User: The target is a CR-type domain-containing protein.

Target sequence: MASSTQKTGKIRIPCAYCQGKGRDRFGVMSPLSQCAACHGKGFQWIVPPVVRCAYCHGGGVSPTGTRSYCLACCGKGLQSRIDRTASCPDCHSTGSNPNTGMYCNRCHGAGVIRPVVDVPLPQRSQTIEAGDST

Starting minibinder sequence: SLYRRILRRLRRYFGKDLKLYRYILRVARRSPRKGRRFLRKLERAERRGKPPHAFEAIINRFVKNN

In silico complex, binder last:
Amino acid sequence: MASSTQKTGKIRIPCAYCQGKGRDRFGVMSPLSQCAACHGKGFQWIVPPVVRCAYCHGGGVSPTGTRSYCLACCGKGLQSRIDRTASCPDCHSTGSNPNTGMYCNRCHGAGVIRPVVDVPLPQRSQTIEAGDST
Amino acid sequence: SLYRRILRRLRRYFGKDLKLYRYILRVARRSPRKGRRFLRKLERAERRGKPPHAFEAIINRFVKNN
């Protein structure tokens, strides 16, 4: 998916919102207005590994019906998923808040989160890793 | 009324996302003070000619805080 490398730790991706054109996708402010998501560049930077933004489904367009870029991914259509390997329980991996239709606050629209750390581990004994001998 | 004015502005910037509208109006019904403050922020942004993403950010912050 993201094979290009440019800056340290980042890759360049086409700006999904403007489809690489650098112009405002809907022309709301003016047909000549530059894309507000990429500031006219036609591309954006992202830290791999990446996942498709679940909230906008990769289009970079706000699903709320506004003529604007997706606030969850900032118009990229992708989100960095570094250390986010678990499905988001709040939105059931949809990236959408089920009560409001805005992007999910827990996962910020990505549909994935860092694994929940309150897993009931036998940490109360403090001897789990080596002492089990099993 | 306050609720009709809020709804009119939401329809101006969003499609017919009834789930979002119902949520926002429910908050404003429980706290008219919060609803009036929200409306004033939308009106200020309108007077300033703000682009659509600015309105969505205002709405998103209201939803996140309530």

Every structure and binding effect here is computed, so each is a presumably reasonable guess rather than a measurement.

In round 1, how does a binder with G49W, H53M, E56Q and N60M stack up against the starting baseline?

Expert: Behind it in predicted binding. In the baseline, binder E56 hydrogen-bonds to target S62, T64, T66 and S68, N60 bonds to target Y103, H53 rests on target Y69, and G49 grazes target M29. The variant cannot be placed reliably, and no single substitution can be blamed.

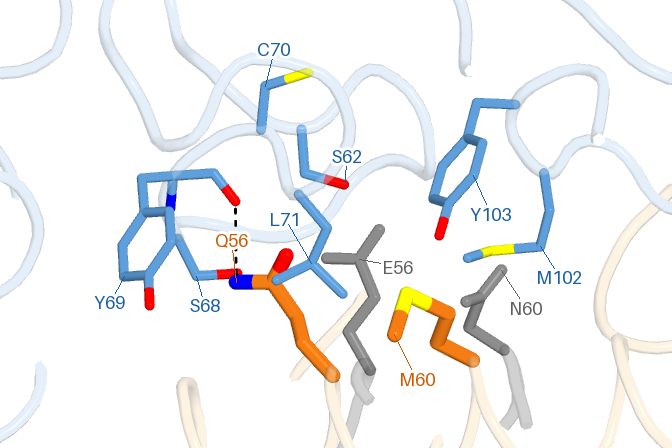
E56Q and N60M, with old side chains gray, new ones orange, and target residues including S62, S68 and Y103 blue. These views use one predicted model apiece and draw its polar contacts as dashes; the text follows the consensus of the predictions, so the two can differ.

User: Does D17M weaken or strengthen the association?

Expert: It is predicted to strengthen it greatly, and becomes the baseline. Binder loop residue D17 only brushes target T100 and G101, whereas M17 packs against target T64 and G101. Binder G15 also gains a backbone hydrogen bond with target T64. A flexible, nonpolar side chain probably suits this patch better than a carboxylate, which is costly to remove from water.

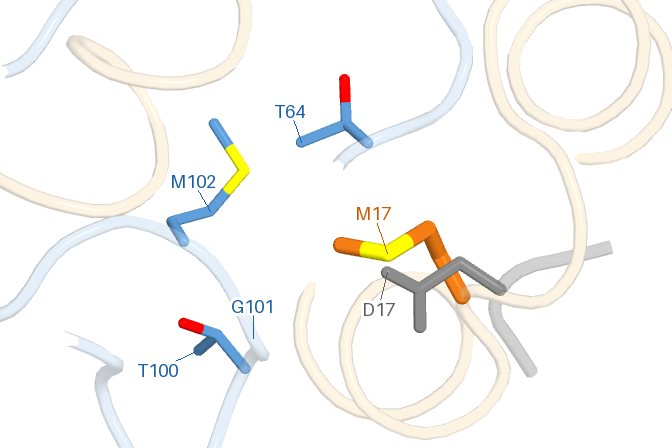
D17M beside target T64, T100, G101 and M102.

User: Do F14Y and H53Q improve complementarity at the interface?

Expert: No, predicted binding worsens. Binder F14 touches target T64 and T66, but Y14 keeps only T66, and binder G15 loses its backbone bond. Q53, in binder helix 4, still meets target Y69. The added hydroxyl may fit poorly, though either substitution could be responsible.

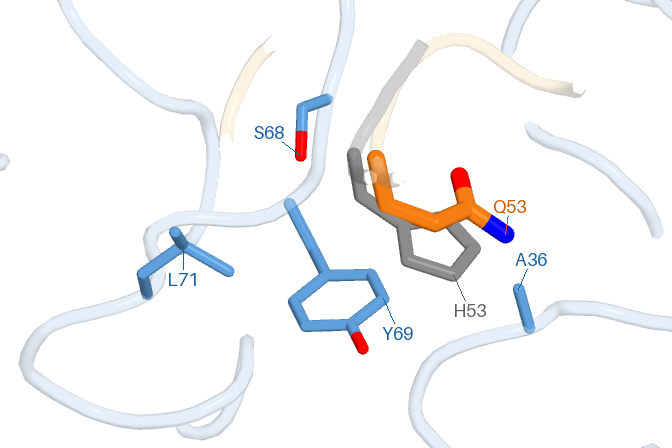
H53Q beside target A36, S68, Y69 and L71.

User: Is the variant with G15H, L20I, H53M and E56S an upgrade or a downgrade?

Expert: A large predicted downgrade, with no dependable bound arrangement. The substitutions alter binder residues that hold target T64, Y69, T100 and M102. Serine is probably too short to reproduce the hydrogen bonds of binder E56, but its effect is not isolated.

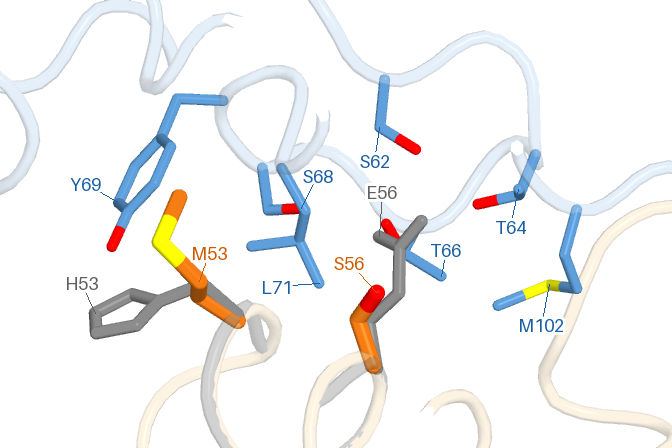
E56S and H53M, laid onto the baseline's pose, near target S62, T64, S68 and Y69.

User: In round 5, how do K16G, M17Y, A57I and V63I compare with the baseline?

Expert: Far behind it in modelled binding. Binder position 16 makes no steady contact either way, and Y17 keeps methionine's partners. In helix 4, I57 packs against target L71, which alanine only grazed, and I63 adds target M102 to T100. However, binder G15 loses its backbone bond and K19 leaves target N99. The extra packing may come at the cost of the binder loop's fit.

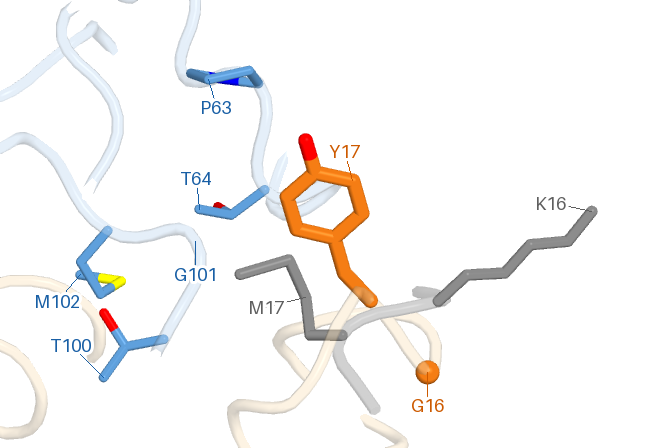
M17Y and K16G near target P63, T64 and G101.

User: Do F14T and P52L loosen or tighten the association?

Expert: They are expected to loosen it sharply, and the binder finds no convincing position. Threonine removes the ring lying against target T64 and T66, while leucine replaces the helix 4 proline touching target V28. Either loss could matter.

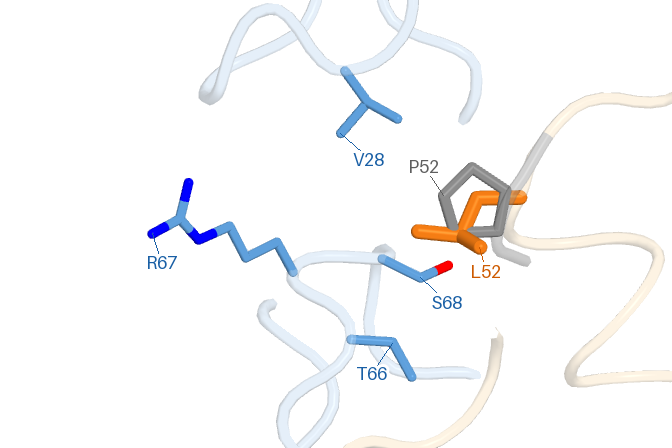
P52L near target V28, T66, R67 and S68.

User: Does E56Q alone improve the fit?

Expert: No, predicted binding becomes much worse, with no reliable pose. Glutamine is about the size of glutamate but replaces its charged carboxylate with a neutral amide. The hydroxyl-rich target loop of S62, T64, T66 and S68 therefore seems to need a charged hydrogen-bond acceptor.

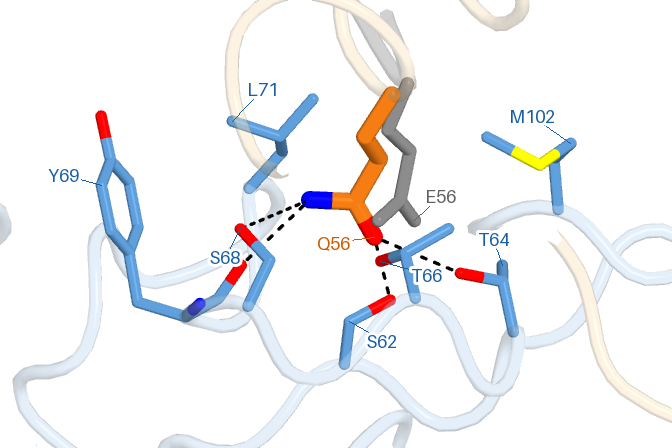
E56Q among target S62, T64, T66 and S68.

User: Is combining G15T, G49L, E56N and A57F a step up or down?

Expert: A long step down in the prediction, leaving the binder's placement uncertain. Asparagine lacks both the charge and the reach of binder E56, which may be explanation enough. The other substitutions add bulk near target T64, M29 and L71, with unknown individual effects.

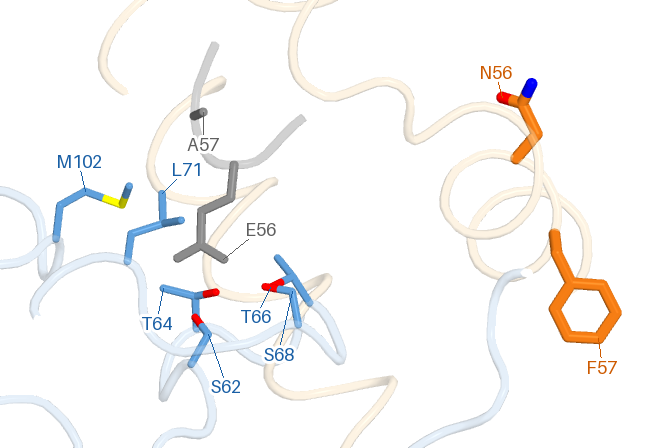
E56N and A57F, laid onto the baseline's pose, near target S62, T64, S68 and L71.

User: Where does round 9, L20F with E56A, stand against the baseline?

Expert: Far behind in predicted binding, again without a trustworthy pose. Alanine cannot make the side-chain hydrogen bonds of binder E56. That likely masks any effect of enlarging L20, which sits in binder helix 2 against target T100 and M102.

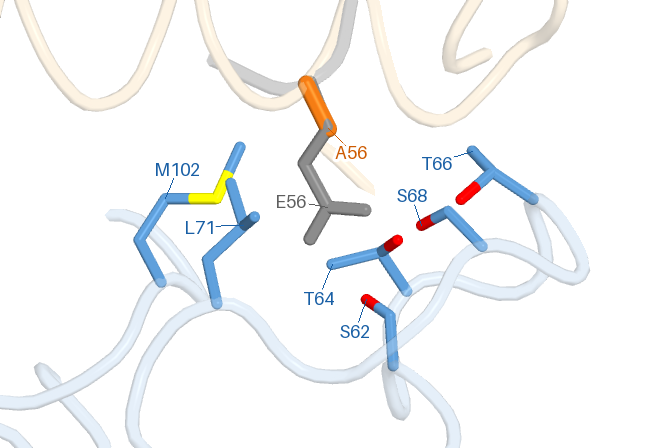
E56A among target S62, T64, T66 and S68.

User: Do F14W, A57P, N60L and V63M weaken or strengthen binding?

Expert: They weaken it greatly in the prediction, and no clear bound structure emerges. Proline may disrupt binder helix 4, leucine cannot keep asparagine's hydrogen bond to target Y103, and the larger residues may crowd target T64, T66 and T100. This round cannot separate those possibilities.

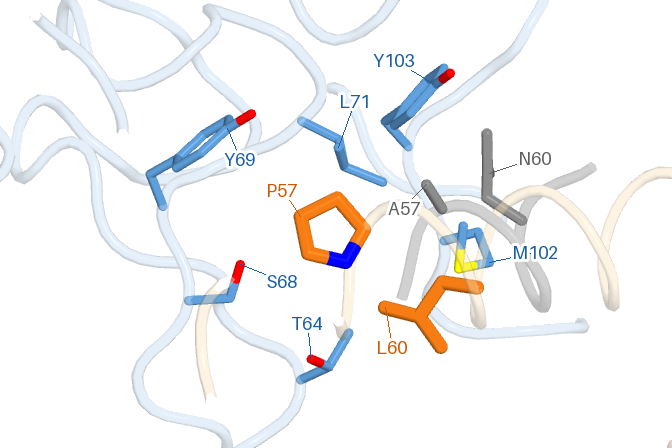
N60L and A57P near target L71, M102 and Y103.

User: Do K19Y and G49M make the surfaces more complementary?

Expert: No, computed binding is far worse. K19, in binder helix 2, hydrogen-bonds to the backbone of target P98 and lies along N99 and T100, whereas Y19 merely skims N99. Binder G15 also loses its backbone bond. Binder position 49 hardly reaches target M29 either way, so the contacts point toward tyrosine without proving it responsible.

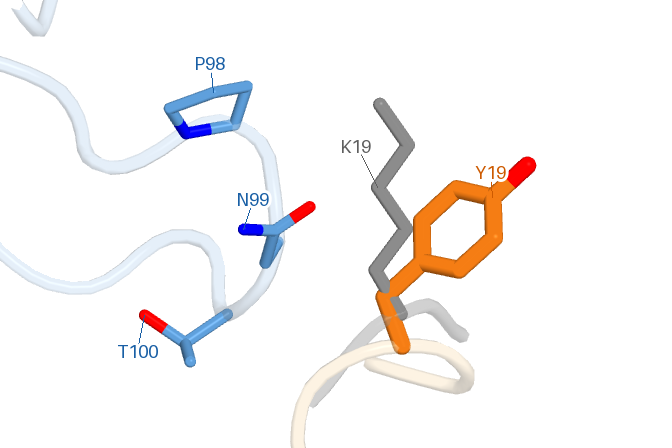
K19Y beside target P98, N99 and T100.

User: Is F14V with N60Q an upgrade or a downgrade?

Expert: A large predicted upgrade, and both carry forward. Binder Q60 keeps asparagine's packing against target M102 and Y103, and hydrogen-bonds to the Y103 backbone and N105, plausibly through its longer reach. Binder V14 keeps target T64 but gives up T66, which now bonds to the backbone of binder Y13 instead of E56. Binder I59 also gains target M102. The credit belongs to the pair.

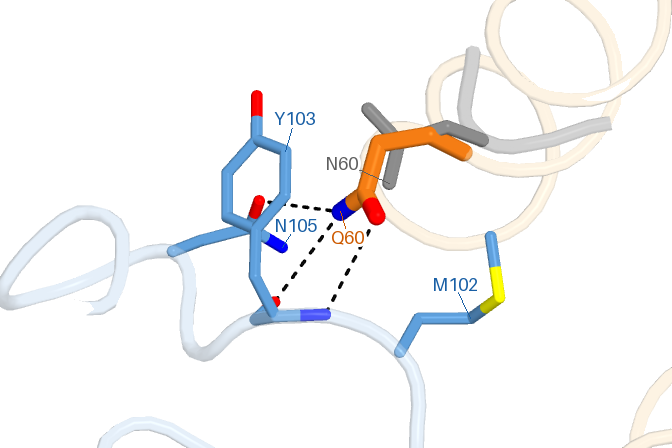
N60Q beside target M102, Y103 and N105.

User: In round 13, how do F55I and I59V measure up to this baseline?

Expert: They fall behind in predicted binding. Both lie in binder helix 4, where position 55 has no steady target contact and V59 still touches target M102. Farther away, binder Y13, V14 and G15 lose contacts with target T64 and T66. The local contacts do not explain that shift.

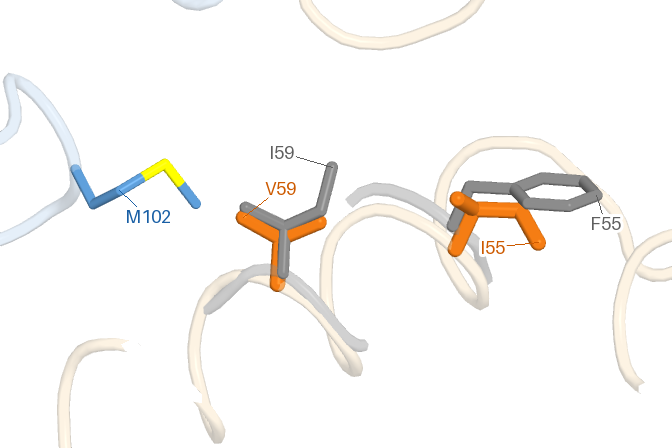
I59V and F55I with target M102.

User: Does Q60A strengthen or weaken the association?

Expert: It is predicted to weaken it. Alanine loses the hydrogen bonds to target Y103 and N105 and only brushes L71, M102 and Y103. Binder V14 and I59 lose packing too. This suggests that glutamine's length and polar tip contribute.

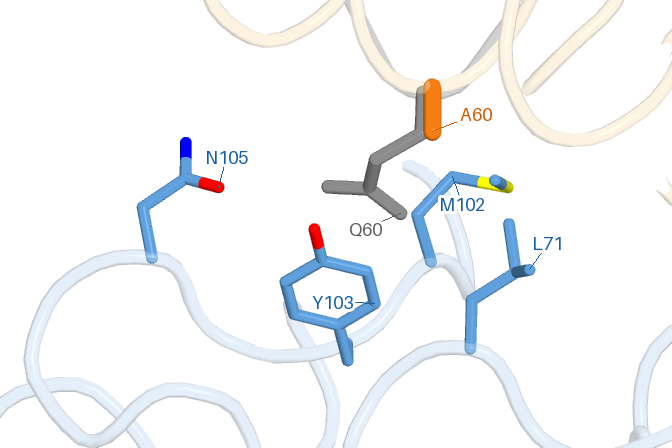
Q60A near target L71, M102, Y103 and N105.

User: Do binder substitutions Y13H, V14F, F55I and K64D improve complementarity?

Expert: Yes, modelled binding improves, and this becomes the baseline. The restored binder F14 spans target T64, T66 and M102, where valine reached only T64. Binder L20 gains a backbone bond with target T100, and E56 regains target T66. In exchange, binder H13 lacks tyrosine's backbone bond to T66, and Q60 loses its bond to target N105. Binder D64 touches N105 as lysine did, and I55 makes no steady contact. No substitution is isolated as the cause.

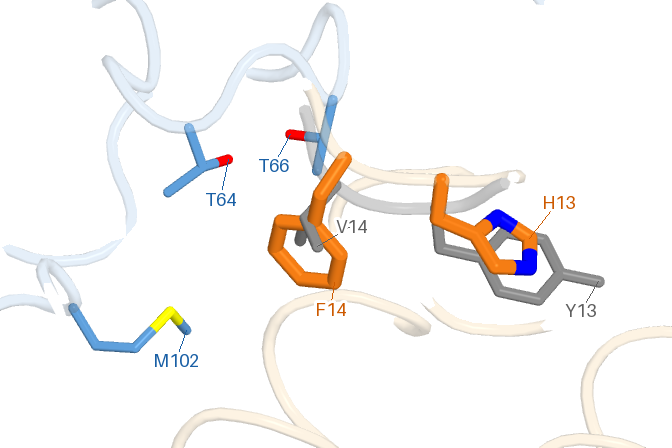
V14F and Y13H beside target T64, T66 and M102.

User: Is F14N a move up or down?

Expert: Down, in predicted binding. Binder N14 retains target T66 but loses T64 and M102, and the backbone bonds of binder G15 and L20 disappear. A nonpolar side chain here probably helps seat the binder against the target's loops.

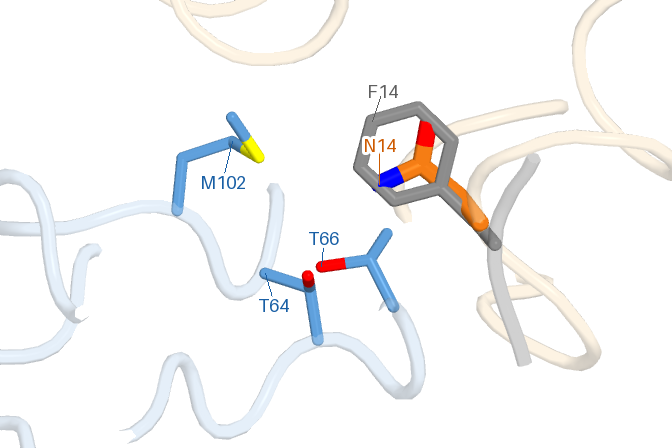
F14N beside target T64, T66 and M102.

User: How does K19L stack up in round 17?

Expert: Roughly level in predicted binding, so the baseline keeps K19. Leucine stays against target T100 while giving up N99 and the hydrogen bond to P98. That bond appears dispensable, so its loss alone is unlikely to explain the result of K19Y with G49M.

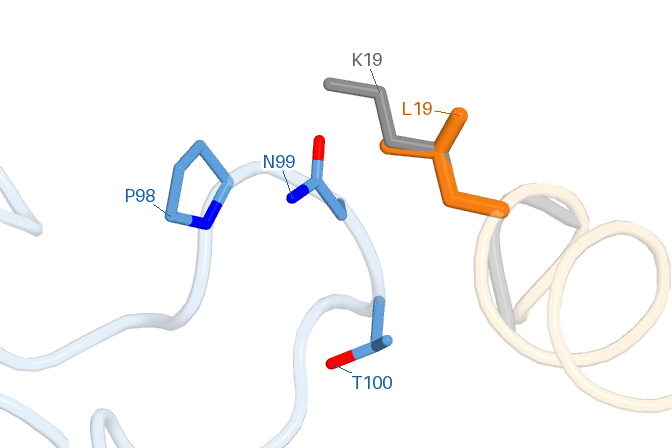
K19L beside target P98, N99 and T100.

User: Do binder substitutions L20Y and D64K weaken or strengthen the association?

Expert: They are predicted to weaken it greatly. Binder Y20 trades target M102 for G101 and loses the backbone bond with T100, while binder G15 and K19 lose their hydrogen bonds. Binder K64 still touches target N105. Crowding by tyrosine is a plausible cause, though the charge reversal may contribute.

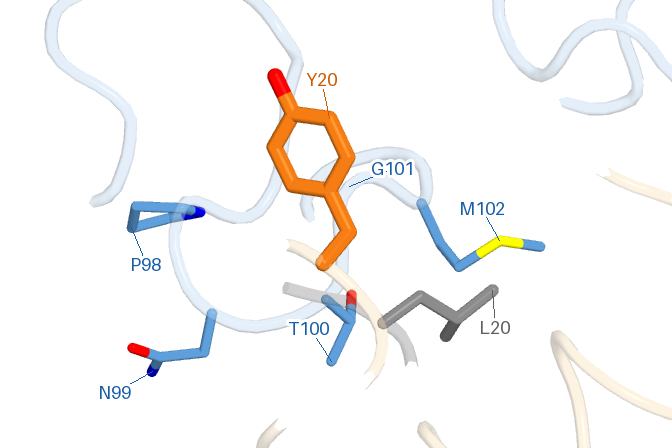
L20Y near target T100, G101 and M102.

User: Which design ranks best overall?

Expert: The round 15 design, which is predicted to bind far better than the start. It carries Y13H, D17M, F55I, N60Q and K64D.

Final sequence: SLYRRILRRLRRHFGKMLKLYRYILRVARRSPRKGRRFLRKLERAERRGKPPHAIEAIIQRFVDNN

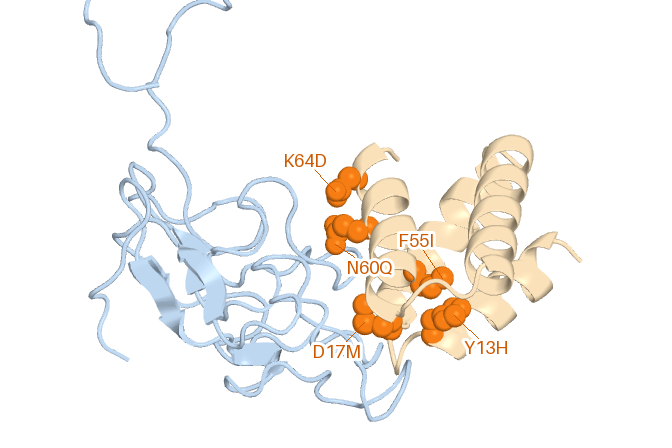
The whole final complex, with the target pale blue, the binder pale orange, and side chains that differ from the start as orange spheres.

User: What does this target want from a binder?

Expert: The predictions favor a binder that grips the target's loops around S62 to L71 and P98 to N105. The clearest requirement is glutamate at binder position 56, accepting hydrogen bonds from target serine and threonine residues. Even glutamine is a poor replacement. At binder position 60, they favor glutamine, which reaches the backbone of target Y103.

Around these polar anchors, they favor nonpolar packing: binder M17 against target T64 and G101, L20 against target T100 and M102, and F14 bridging the loops, although valine there also does well alongside Q60. Keeping binder G15, with its backbone bond to target T64, accompanies every predicted gain. Binder position 19 accepts lysine or leucine.

The predictions argue against replacing binder E56, and against aspartate at 17, asparagine at 14 or alanine at 60. Aromatic residues at binder positions 17, 19 and 20, and proline at 57, also look risky, though they appear only in combination with other substitutions.